Designing a minibinder against a TetR C-terminal domain

This site posed the problem of covering a long, partly oily surface while accommodating the charged and polar groups scattered through it. The target was a tetracycline repressor TetR C-terminal domain-containing protein from Micrococcaceae, and the binder was a helical miniprotein of 65 residues. All structures and effects on binding described here were computed, not measured.

Target sequence: MLAGGPAAFARNHRRLLRDHPWAITPLIGRPYPGPDALSIGEAALRILQRAGNTGDPAVAAFSGIVVLNYGWSSFVLAREVAEAATDGGGVRLPPAPAPPEFPLTAAVSGPMNRYGSEGHNELTLKQLLAGIEADSRHLTR

Starting binder: MSRKEKKKKLEKAFKNLDNNYDAIEEEYKKLQEFFKSGSDPESEELFDMFLDKFMKVMFDVLFEE

A model of the two together, with the target as the first chain:
Amino acid sequence: MLAGGPAAFARNHRRLLRDHPWAITPLIGRPYPGPDALSIGEAALRILQRAGNTGDPAVAAFSGIVVLNYGWSSFVLAREVAEAATDGGGVRLPPAPAPPEFPLTAAVSGPMNRYGSEGHNELTLKQLLAGIEADSRHLTR
Amino acid sequence: MSRKEKKKKLEKAFKNLDNNYDAIEEEYKKLQEFFKSGSDPESEELFDMFLDKFMKVMFDVLFEE
């Protein structure tokens, strides 16, 4: 597996949004092709092509990675803005236990408290990448 | 603010993008204040050009091994 493949792009994109959280909102609202943005799209599609994805699967993989990172980074940004306004600890607060009417929710209260964490972001990314790899195996061989 | 003044601010922001990543957020905030009085199509186009140049500057980060 190439070290610079889709996983590296996805993690680099996540890092870029974390280093430049101001960019999340304007970039989500402006999915337009400019000459420089086309260069990024071309390079990302080339990475996906080398991994065995072309056509609709490649576009789905590219857009899925980008949308996943925007979504998680938006949650993190919203929590950081709320934290800055309160001068308190992190936005991450222990949830109250779910009422007994919601046993599945109660069973995952711990994982739900970690929602938006780096660990869950990485887990969802790994799940997406596994799906992308499954598609590339079907198309490549 | 006139189109000439808007263009001058954008050109300065582009120069800073190449030389000072820490200033990028500050330049964006200045552009947001500039757009605050109501977006018009010209201001949106200039802002799109700024964001496209930001993505060009970040190309190496996106495809770093």
């Amino acid at each position: 597996m190439l070290a610079g493949g889709p996983a590296a792009f996805a993690r680099n994109h996540r890092r870029l949004l974390r280093d430049h959280p101001w960019a999340i909102t304007p970039l989500i609202g402006r999915p337009y092709p400019g000459p420089d943005a086309l260069s990024i799209g071309e390079a990302a599609l080339r990475i996906l092509q080398r991994a065995g994805n072309t056509g609709d699967p490649a576009v789905a993989a590219f857009s899925g990675i980008v949308v996943l990172n925007y979504g998680w980074s938006s949650f993190v940004l919203a929590r950081e803005v709320a934290e800055a306004a309160t001068d308190g600890g992190g936005v991450r607060l222990p949830p109250a236990p779910a009422p007994p009417e919601f046993p599945l929710t109660a069973a995952v209260s711990g994982p739900m408290n970690r929602y938006g964490s780096e660990g869950h972001n990485e887990l969802t990314l790994k799940q997406l990448l596994a799906g992308i790899e499954a598609d590339s195996r079907h198309l490549t061989r | 603010m006139s189109r000439k003044e808007k263009k001058k601010k954008l050109e300065k922001a582009f120069k800073n993008l190449d030389n000072n990543y820490d200033a990028i957020e500050e330049e964006y905030k200045k552009l947001q204040e500039f757009f605050k009085s109501g977006s018009d199509p010209e201001s949106e186009e200039l802002f799109d050009m700024f964001l496209d140049k930001f993505m060009k500057v970040m190309f190496d980060v996106l495809f770093e091994e």

The first trial combined Asp52Glu, Phe59Tyr and Val61Thr in the binder's third helix. Asp52 had hydrogen-bonded to the target backbone at Asp36 and Ala37, Phe59 had rested on target Ile40, and Val61 had grazed target Asn12 and Leu16. The variant ranked far higher and became the best design so far. Glu52 gained a hydrogen bond to target Tyr32, though it remained near the like charge of Asp36. Tyr59 spread onto target Ser39 and Ala43, and Thr61 settled against target Leu16. Broader coverage probably helped, but no single replacement could be credited.

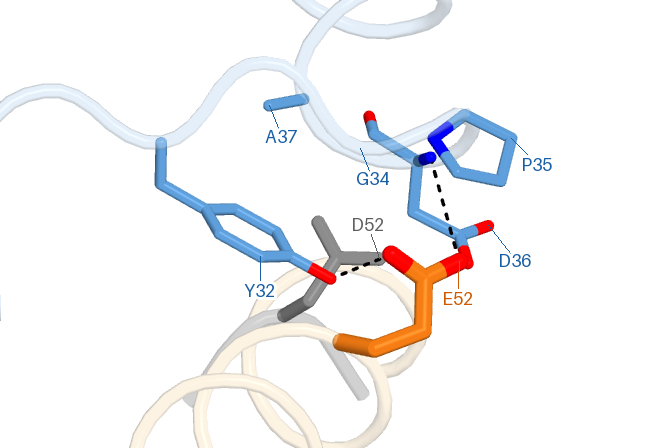
Asp52Glu near target Tyr32 and Asp36, with the old side chain gray, the new one orange and target residues blue. Only one of the repeated predictions is pictured each time, with dashes for its possible hydrogen bonds; the text counts only contacts that most of the models share.

The next trial added Glu25Phe, Tyr28Gln and Glu64Ile. In the second helix, Glu25 had hydrogen-bonded to target Trp22, and Tyr28 had covered that ring and Pro26. In the tail, Glu64 had formed a salt bridge with target Arg15. Binding was predicted to be greatly impaired, and the changes were dropped. No reliable pose emerged, perhaps because two separate parts of the interface were disturbed together.

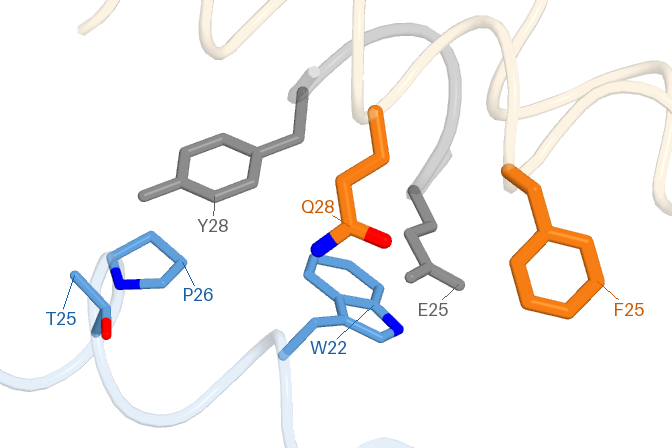
Tyr28Gln and Glu25Phe, laid onto the earlier pose, beside target Trp22, Thr25 and Pro26.

Met55His was then tried alone, replacing a third-helix methionine that touched target Leu27, Tyr32, Asp36, Ala37 and Ile40. The ranking was essentially unchanged, so methionine stayed. Histidine kept the contacts with Asp36, Ala37 and Ile40, suggesting that this partly polar patch could accept either side chain.

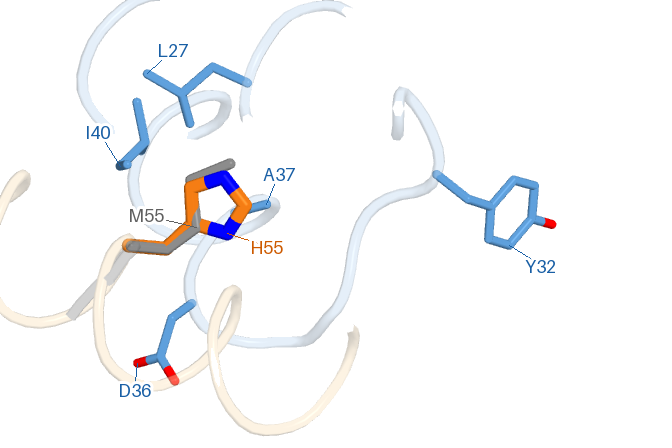
Met55His among target Leu27, Tyr32, Asp36, Ala37 and Ile40.

Leu62Met altered a leucine near the end of the third helix, seated among target Phe9, His13, Leu16 and Ile40 with a backbone hydrogen bond to Asn12. It underperformed in silico and was not kept. Methionine lost Ile40 and the hydrogen bond, and neighbouring binder residues also shed contacts. Shape seemed to matter here as well as hydrophobicity.

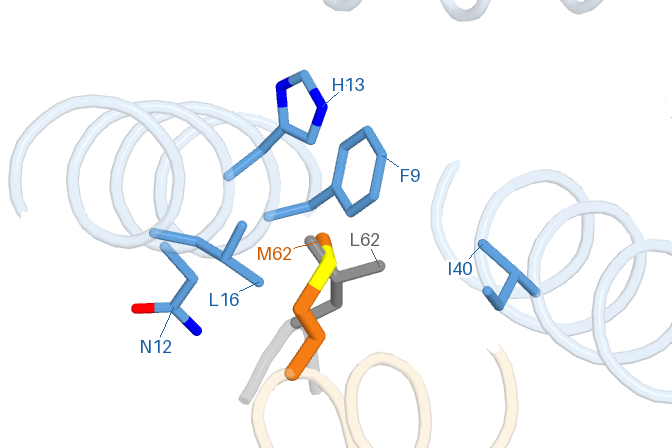
Leu62Met among target Phe9, Asn12, His13, Leu16 and Ile40.

Ile24Ala, Phe54Leu and Met55Lys came together. Ile24 and Phe54 had both leaned on target Trp22, while Met55 had stretched from target Leu27 to Ile40. This design ranked far lower and was discarded. It could not be placed with confidence, so a cost from burying lysine's charge or thinning the packing remained conjecture.

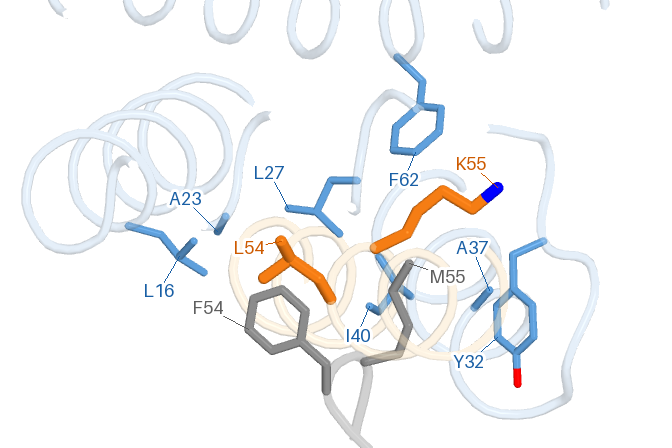
Met55Lys and Phe54Leu, laid onto the earlier pose, near target Ala23, Leu27, Tyr32 and Ile40.

The sixth trial made Phe54Leu, Lys56Ala and Leu62Val. Phe54 had touched target Trp22, Ala23 and Leu27, Lys56 had lain against target Asp36, and Leu62 had filled the pocket by target Phe9. The variant was predicted to bind far more weakly and was set aside. Leu54 kept only Trp22, Ala56 still touched Asp36 but offered no countercharge, and Val62 fell short of target Ile40. Any of these might have contributed.

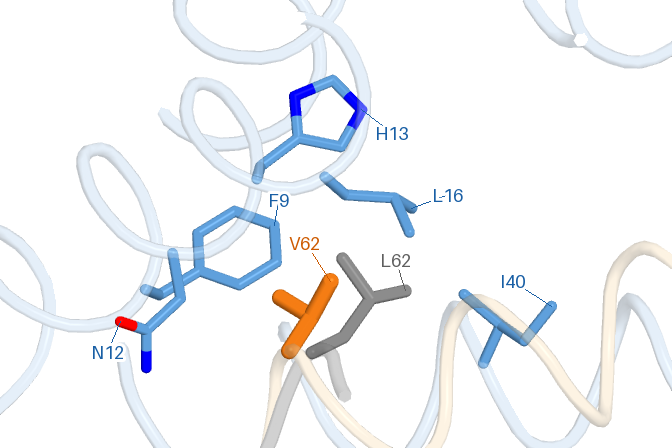
Leu62Val with target Phe9, Asn12, His13, Leu16 and Ile40.

Ile24Trp, Leu51Phe and Leu62His changed residues that had met the target at Trp22, Tyr32 and the Phe9 pocket, respectively. They underperformed badly in silico and were dropped. The pose shifted, and although Phe51 spread over target Trp22, Pro26, Leu27 and Arg30, His62 left the pocket for target Arg15. A polar ring was plausibly a poor substitute for leucine there.

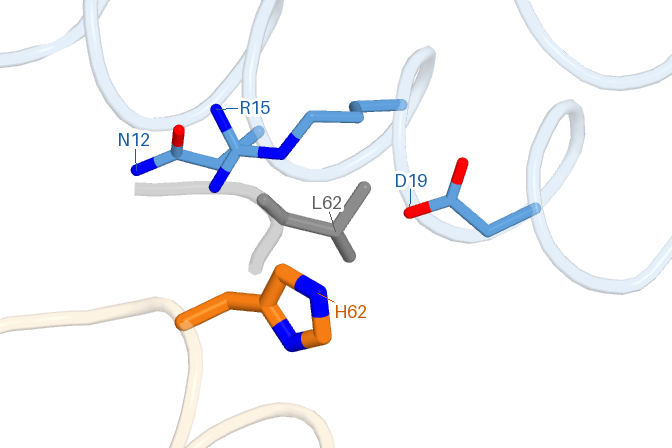
Leu62His near target Asn12, Arg15 and Asp19, with the old binder laid onto the new pose.

Leu62Asp came next, on its own, replacing the same pocket leucine. It was predicted to impair binding severely, and leucine stayed. No dependable pose was found, but the likely cost was stripping water from a carboxylate among mostly nonpolar neighbours.

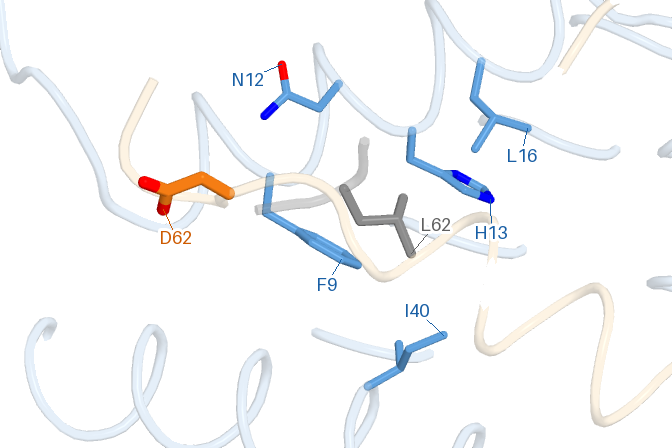
Leu62Asp, laid onto the earlier pose, among target Phe9, His13, Leu16 and Ile40.

The ninth trial brought Phe14Ile, Tyr28Trp and Met55His. Phe14, in the first helix, had no lasting target contact, Tyr28 had covered target Trp22 and Pro26, and Met55 had spanned target Leu27 to Ile40. The combination ranked higher and became the best design so far. Trp28 additionally reached target Thr25, His55 touched target Asp36, Ala37 and Ile40, and Ile14 stayed off the interface. Since Met55His alone had been neutral, the larger ring at position 28 was a plausible cause, though it was never isolated.

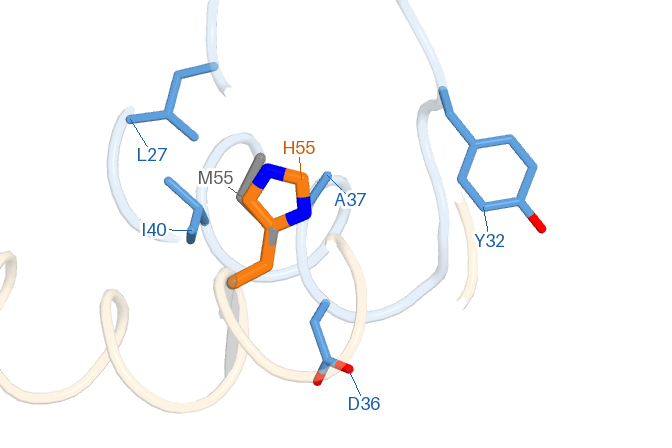
Met55His beside target Leu27, Tyr32, Asp36, Ala37 and Ile40.

On that background came Ile24Leu, Phe35Pro and Phe47Tyr. Ile24 had touched target Trp22, Phe35 had no regular partner on the target, and Phe47 had rested on target Pro26 and Arg30. The variant was predicted to bind more weakly and was not retained. Leu24 kept Trp22, but Tyr47 lost steady contact and binder Glu25 lost its hydrogen bond. Proline may also have distorted the second helix.

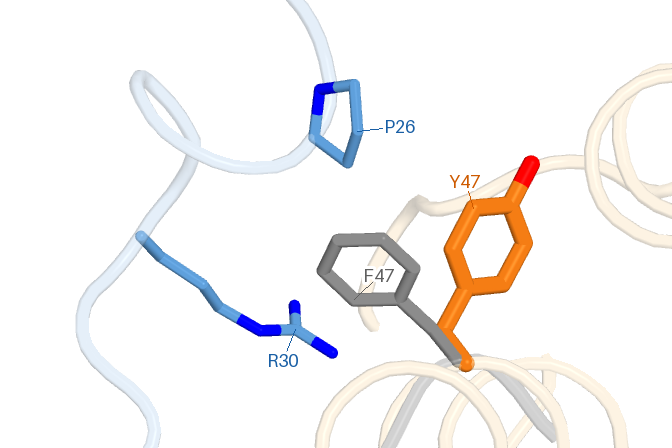
Phe47Tyr beside target Pro26 and Arg30.

Glu25Gln, Leu62Ile and Glu65Gln followed, affecting the hydrogen-bond partner of target Trp22, the pocket leucine and a terminal residue without steady contact. The design ranked lower and was dropped. Gln25 touched Trp22 without the hydrogen bond, and Gln65 merely brushed target Asn12. Like methionine and valine before it, Ile62 missed target Ile40, suggesting that leucine's branching gave the appropriate reach.

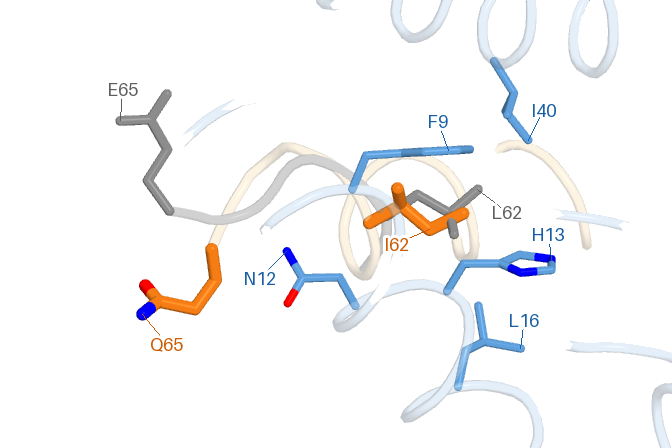
Leu62Ile and Glu65Gln with target Phe9, Asn12, Leu16 and Ile40.

The twelfth trial joined Phe54Tyr, Phe63Tyr and Glu64Arg. Phe54 had sat by target Trp22, Phe63 had nestled among target Phe9, Ile40, Ala43, Ala44 and Ile47, and Glu64 had paired with target Arg15. The set greatly underperformed in silico and was discarded. Without a trustworthy pose, the suspects were hydroxyls in oily surroundings and repulsion between the arginines.

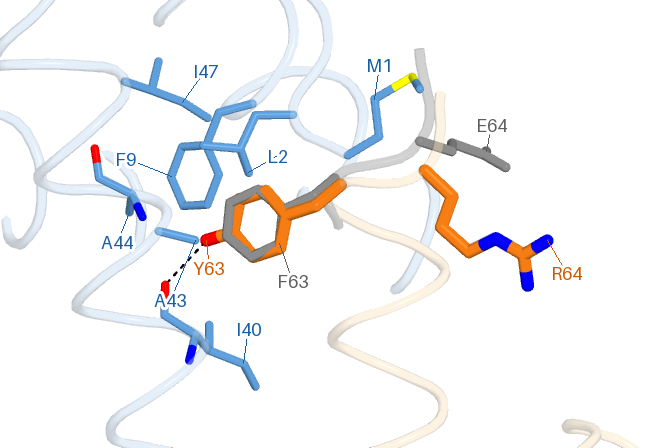
Phe63Tyr and Glu64Arg with target Phe9, Ile40, Ala43, Ala44 and Ile47.

Glu25Gln and Phe47Tyr returned alongside Pro41Glu. Glu25 had bonded to target Trp22 and Phe47 had covered target Pro26 and Arg30, while Pro41 made no persistent contact. The variant ranked far lower and was not kept. Gln25 only skimmed target Thr25, Tyr47 traded its packing for a hydrogen bond to the Pro26 backbone, and Glu41 remained off the interface. The new bond apparently did not repay the losses.

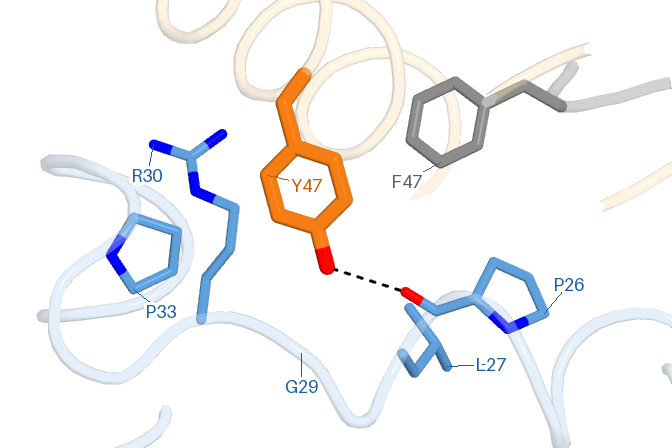
Phe47Tyr near target Pro26, Leu27 and Arg30, with the old binder laid onto the new pose.

Ile24Ala, Phe54Val and Phe63Leu put smaller side chains where Ile24 and Phe54 had met target Trp22 and where Phe63 had lain between target Phe9 and Ile47. They were predicted to impair binding greatly and were dropped. No convincing pose resulted, possibly because too much nonpolar surface was removed from both patches at once.

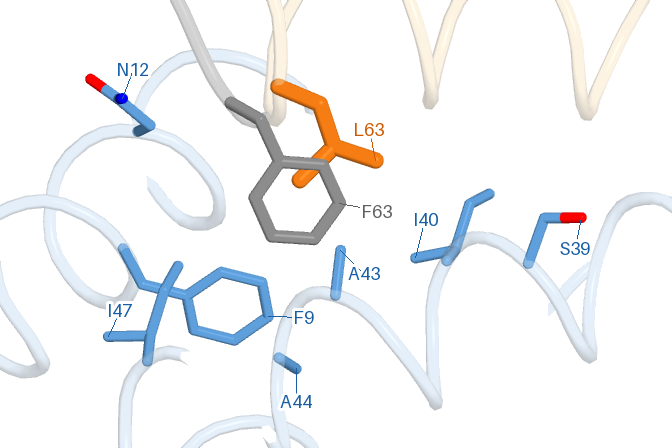
Phe63Leu among target Phe9, Ile40, Ala43, Ala44 and Ile47.

Phe54Leu was then made alone, at the ring touching target Trp22, Ala23 and Leu27. It outperformed the best design so far in silico and was carried forward. Leucine kept Trp22 and Leu27, and binder Tyr21 gained contact with Trp22, perhaps because the smaller residue let its neighbours close around the indole. The earlier losses involving Phe54Leu therefore probably reflected the accompanying replacements, although the background had also changed.

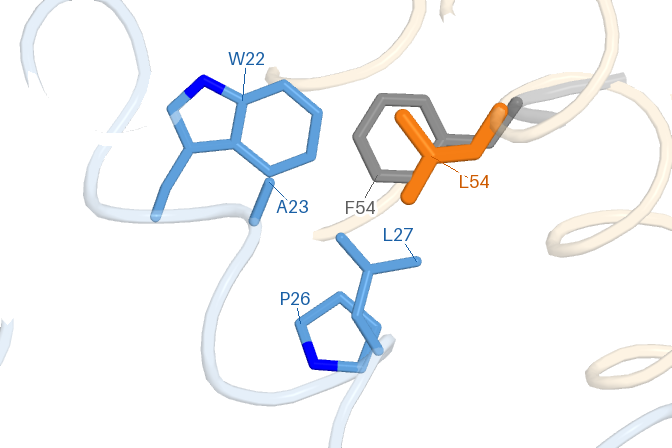
Phe54Leu beside target Trp22, Ala23, Pro26 and Leu27.

Next came Leu51Met, Glu52Gln and Thr61Phe. Leu51 had touched target Pro26 and Tyr32, Glu52 had bonded to the backbone of target Asp36, and Thr61 had met target Leu16. The variant was predicted to bind much more weakly and was set aside. Gln52 hydrogen-bonded to Asp36 without the like charge, but both it and Met51 lost Tyr32. Phe61 spread onto target Asn12 and Arg15 and may have crowded binder Leu62, which lost target Ile40 and its backbone hydrogen bond.

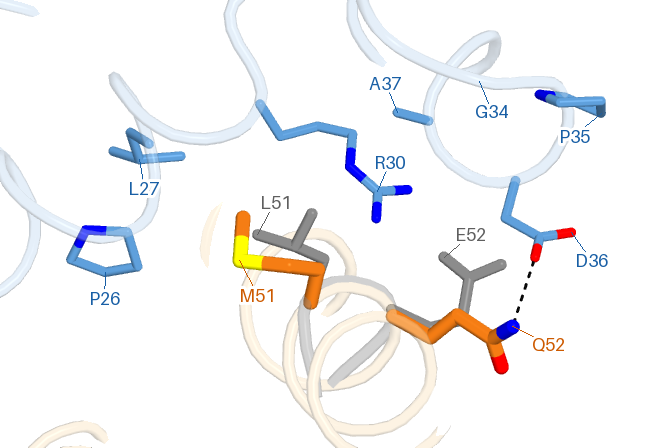
Glu52Gln and Leu51Met near target Pro26, Leu27 and Asp36.

Another trial combined Leu51Phe, Met58Asp and Phe63Gln. Leu51 had lain on target Pro26 and Tyr32, Met58 on target Leu16 and Leu27, and Phe63 in the hollow by target Ile47. It ranked far lower and was discarded. The pose was uncertain, but polar groups facing two oily patches offered a likely explanation.

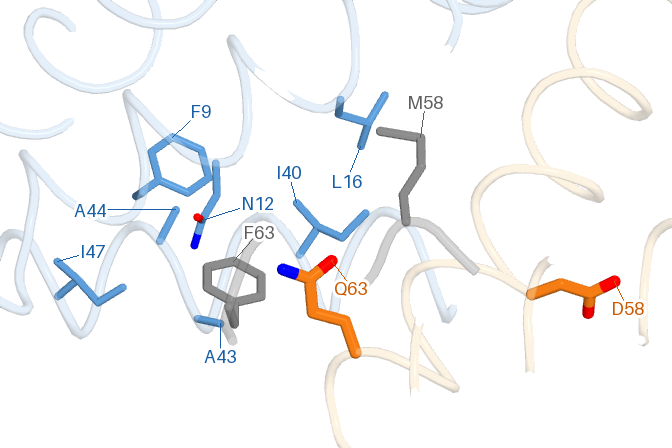
Phe63Gln and Met58Asp, laid onto the earlier pose, near target Phe9, Leu16, Ile40 and Ile47.

The best design overall came from the fifteenth trial and ranked far higher than the start, with a confidently predicted interface. It carried Phe14Ile, Tyr28Trp, Asp52Glu, Phe54Leu, Met55His, Phe59Tyr and Val61Thr.

Final binder: MSRKEKKKKLEKAIKNLDNNYDAIEEEWKKLQEFFKSGSDPESEELFDMFLEKLHKVMYDTLFEE

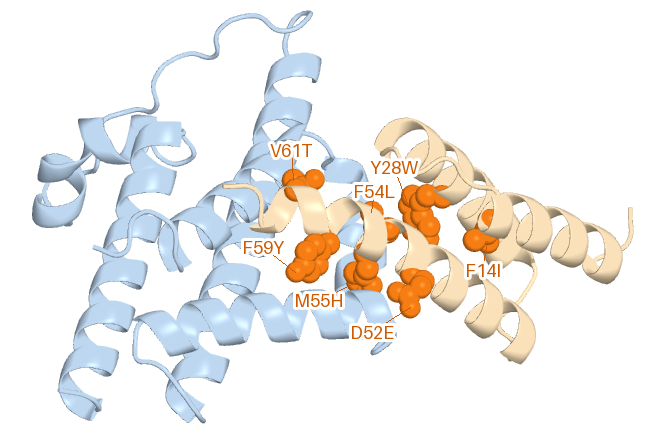
The final complex, with the target pale blue, the binder pale orange and side chains that differ from the start as orange spheres.

The predictions favored a binder that fitted two hydrophobic patches closely. Around target Phe9, Leu16 and Ile40, the clearest preference was for leucine at binder position 62, supported by Met58, Tyr59 and Phe63 and a small residue at 61. Around target Trp22 and Pro26, they favored leucine over phenylalanine at 54, with a large aromatic at 28 and nonpolar residues at 24, 47 and 51. Binder Glu25, Glu52 and Glu64 supplied polar links to target Trp22, the Asp36 backbone and Arg15, respectively, while position 55 accepted methionine or histidine. Only positions 54, 55 and 62 were varied alone, so the other preferences were less certain. The predictions disfavored charge or altered shape at 62, along with combinations that put polar groups at 47, 58 or 63, shrank several packing residues together, or removed those glutamates.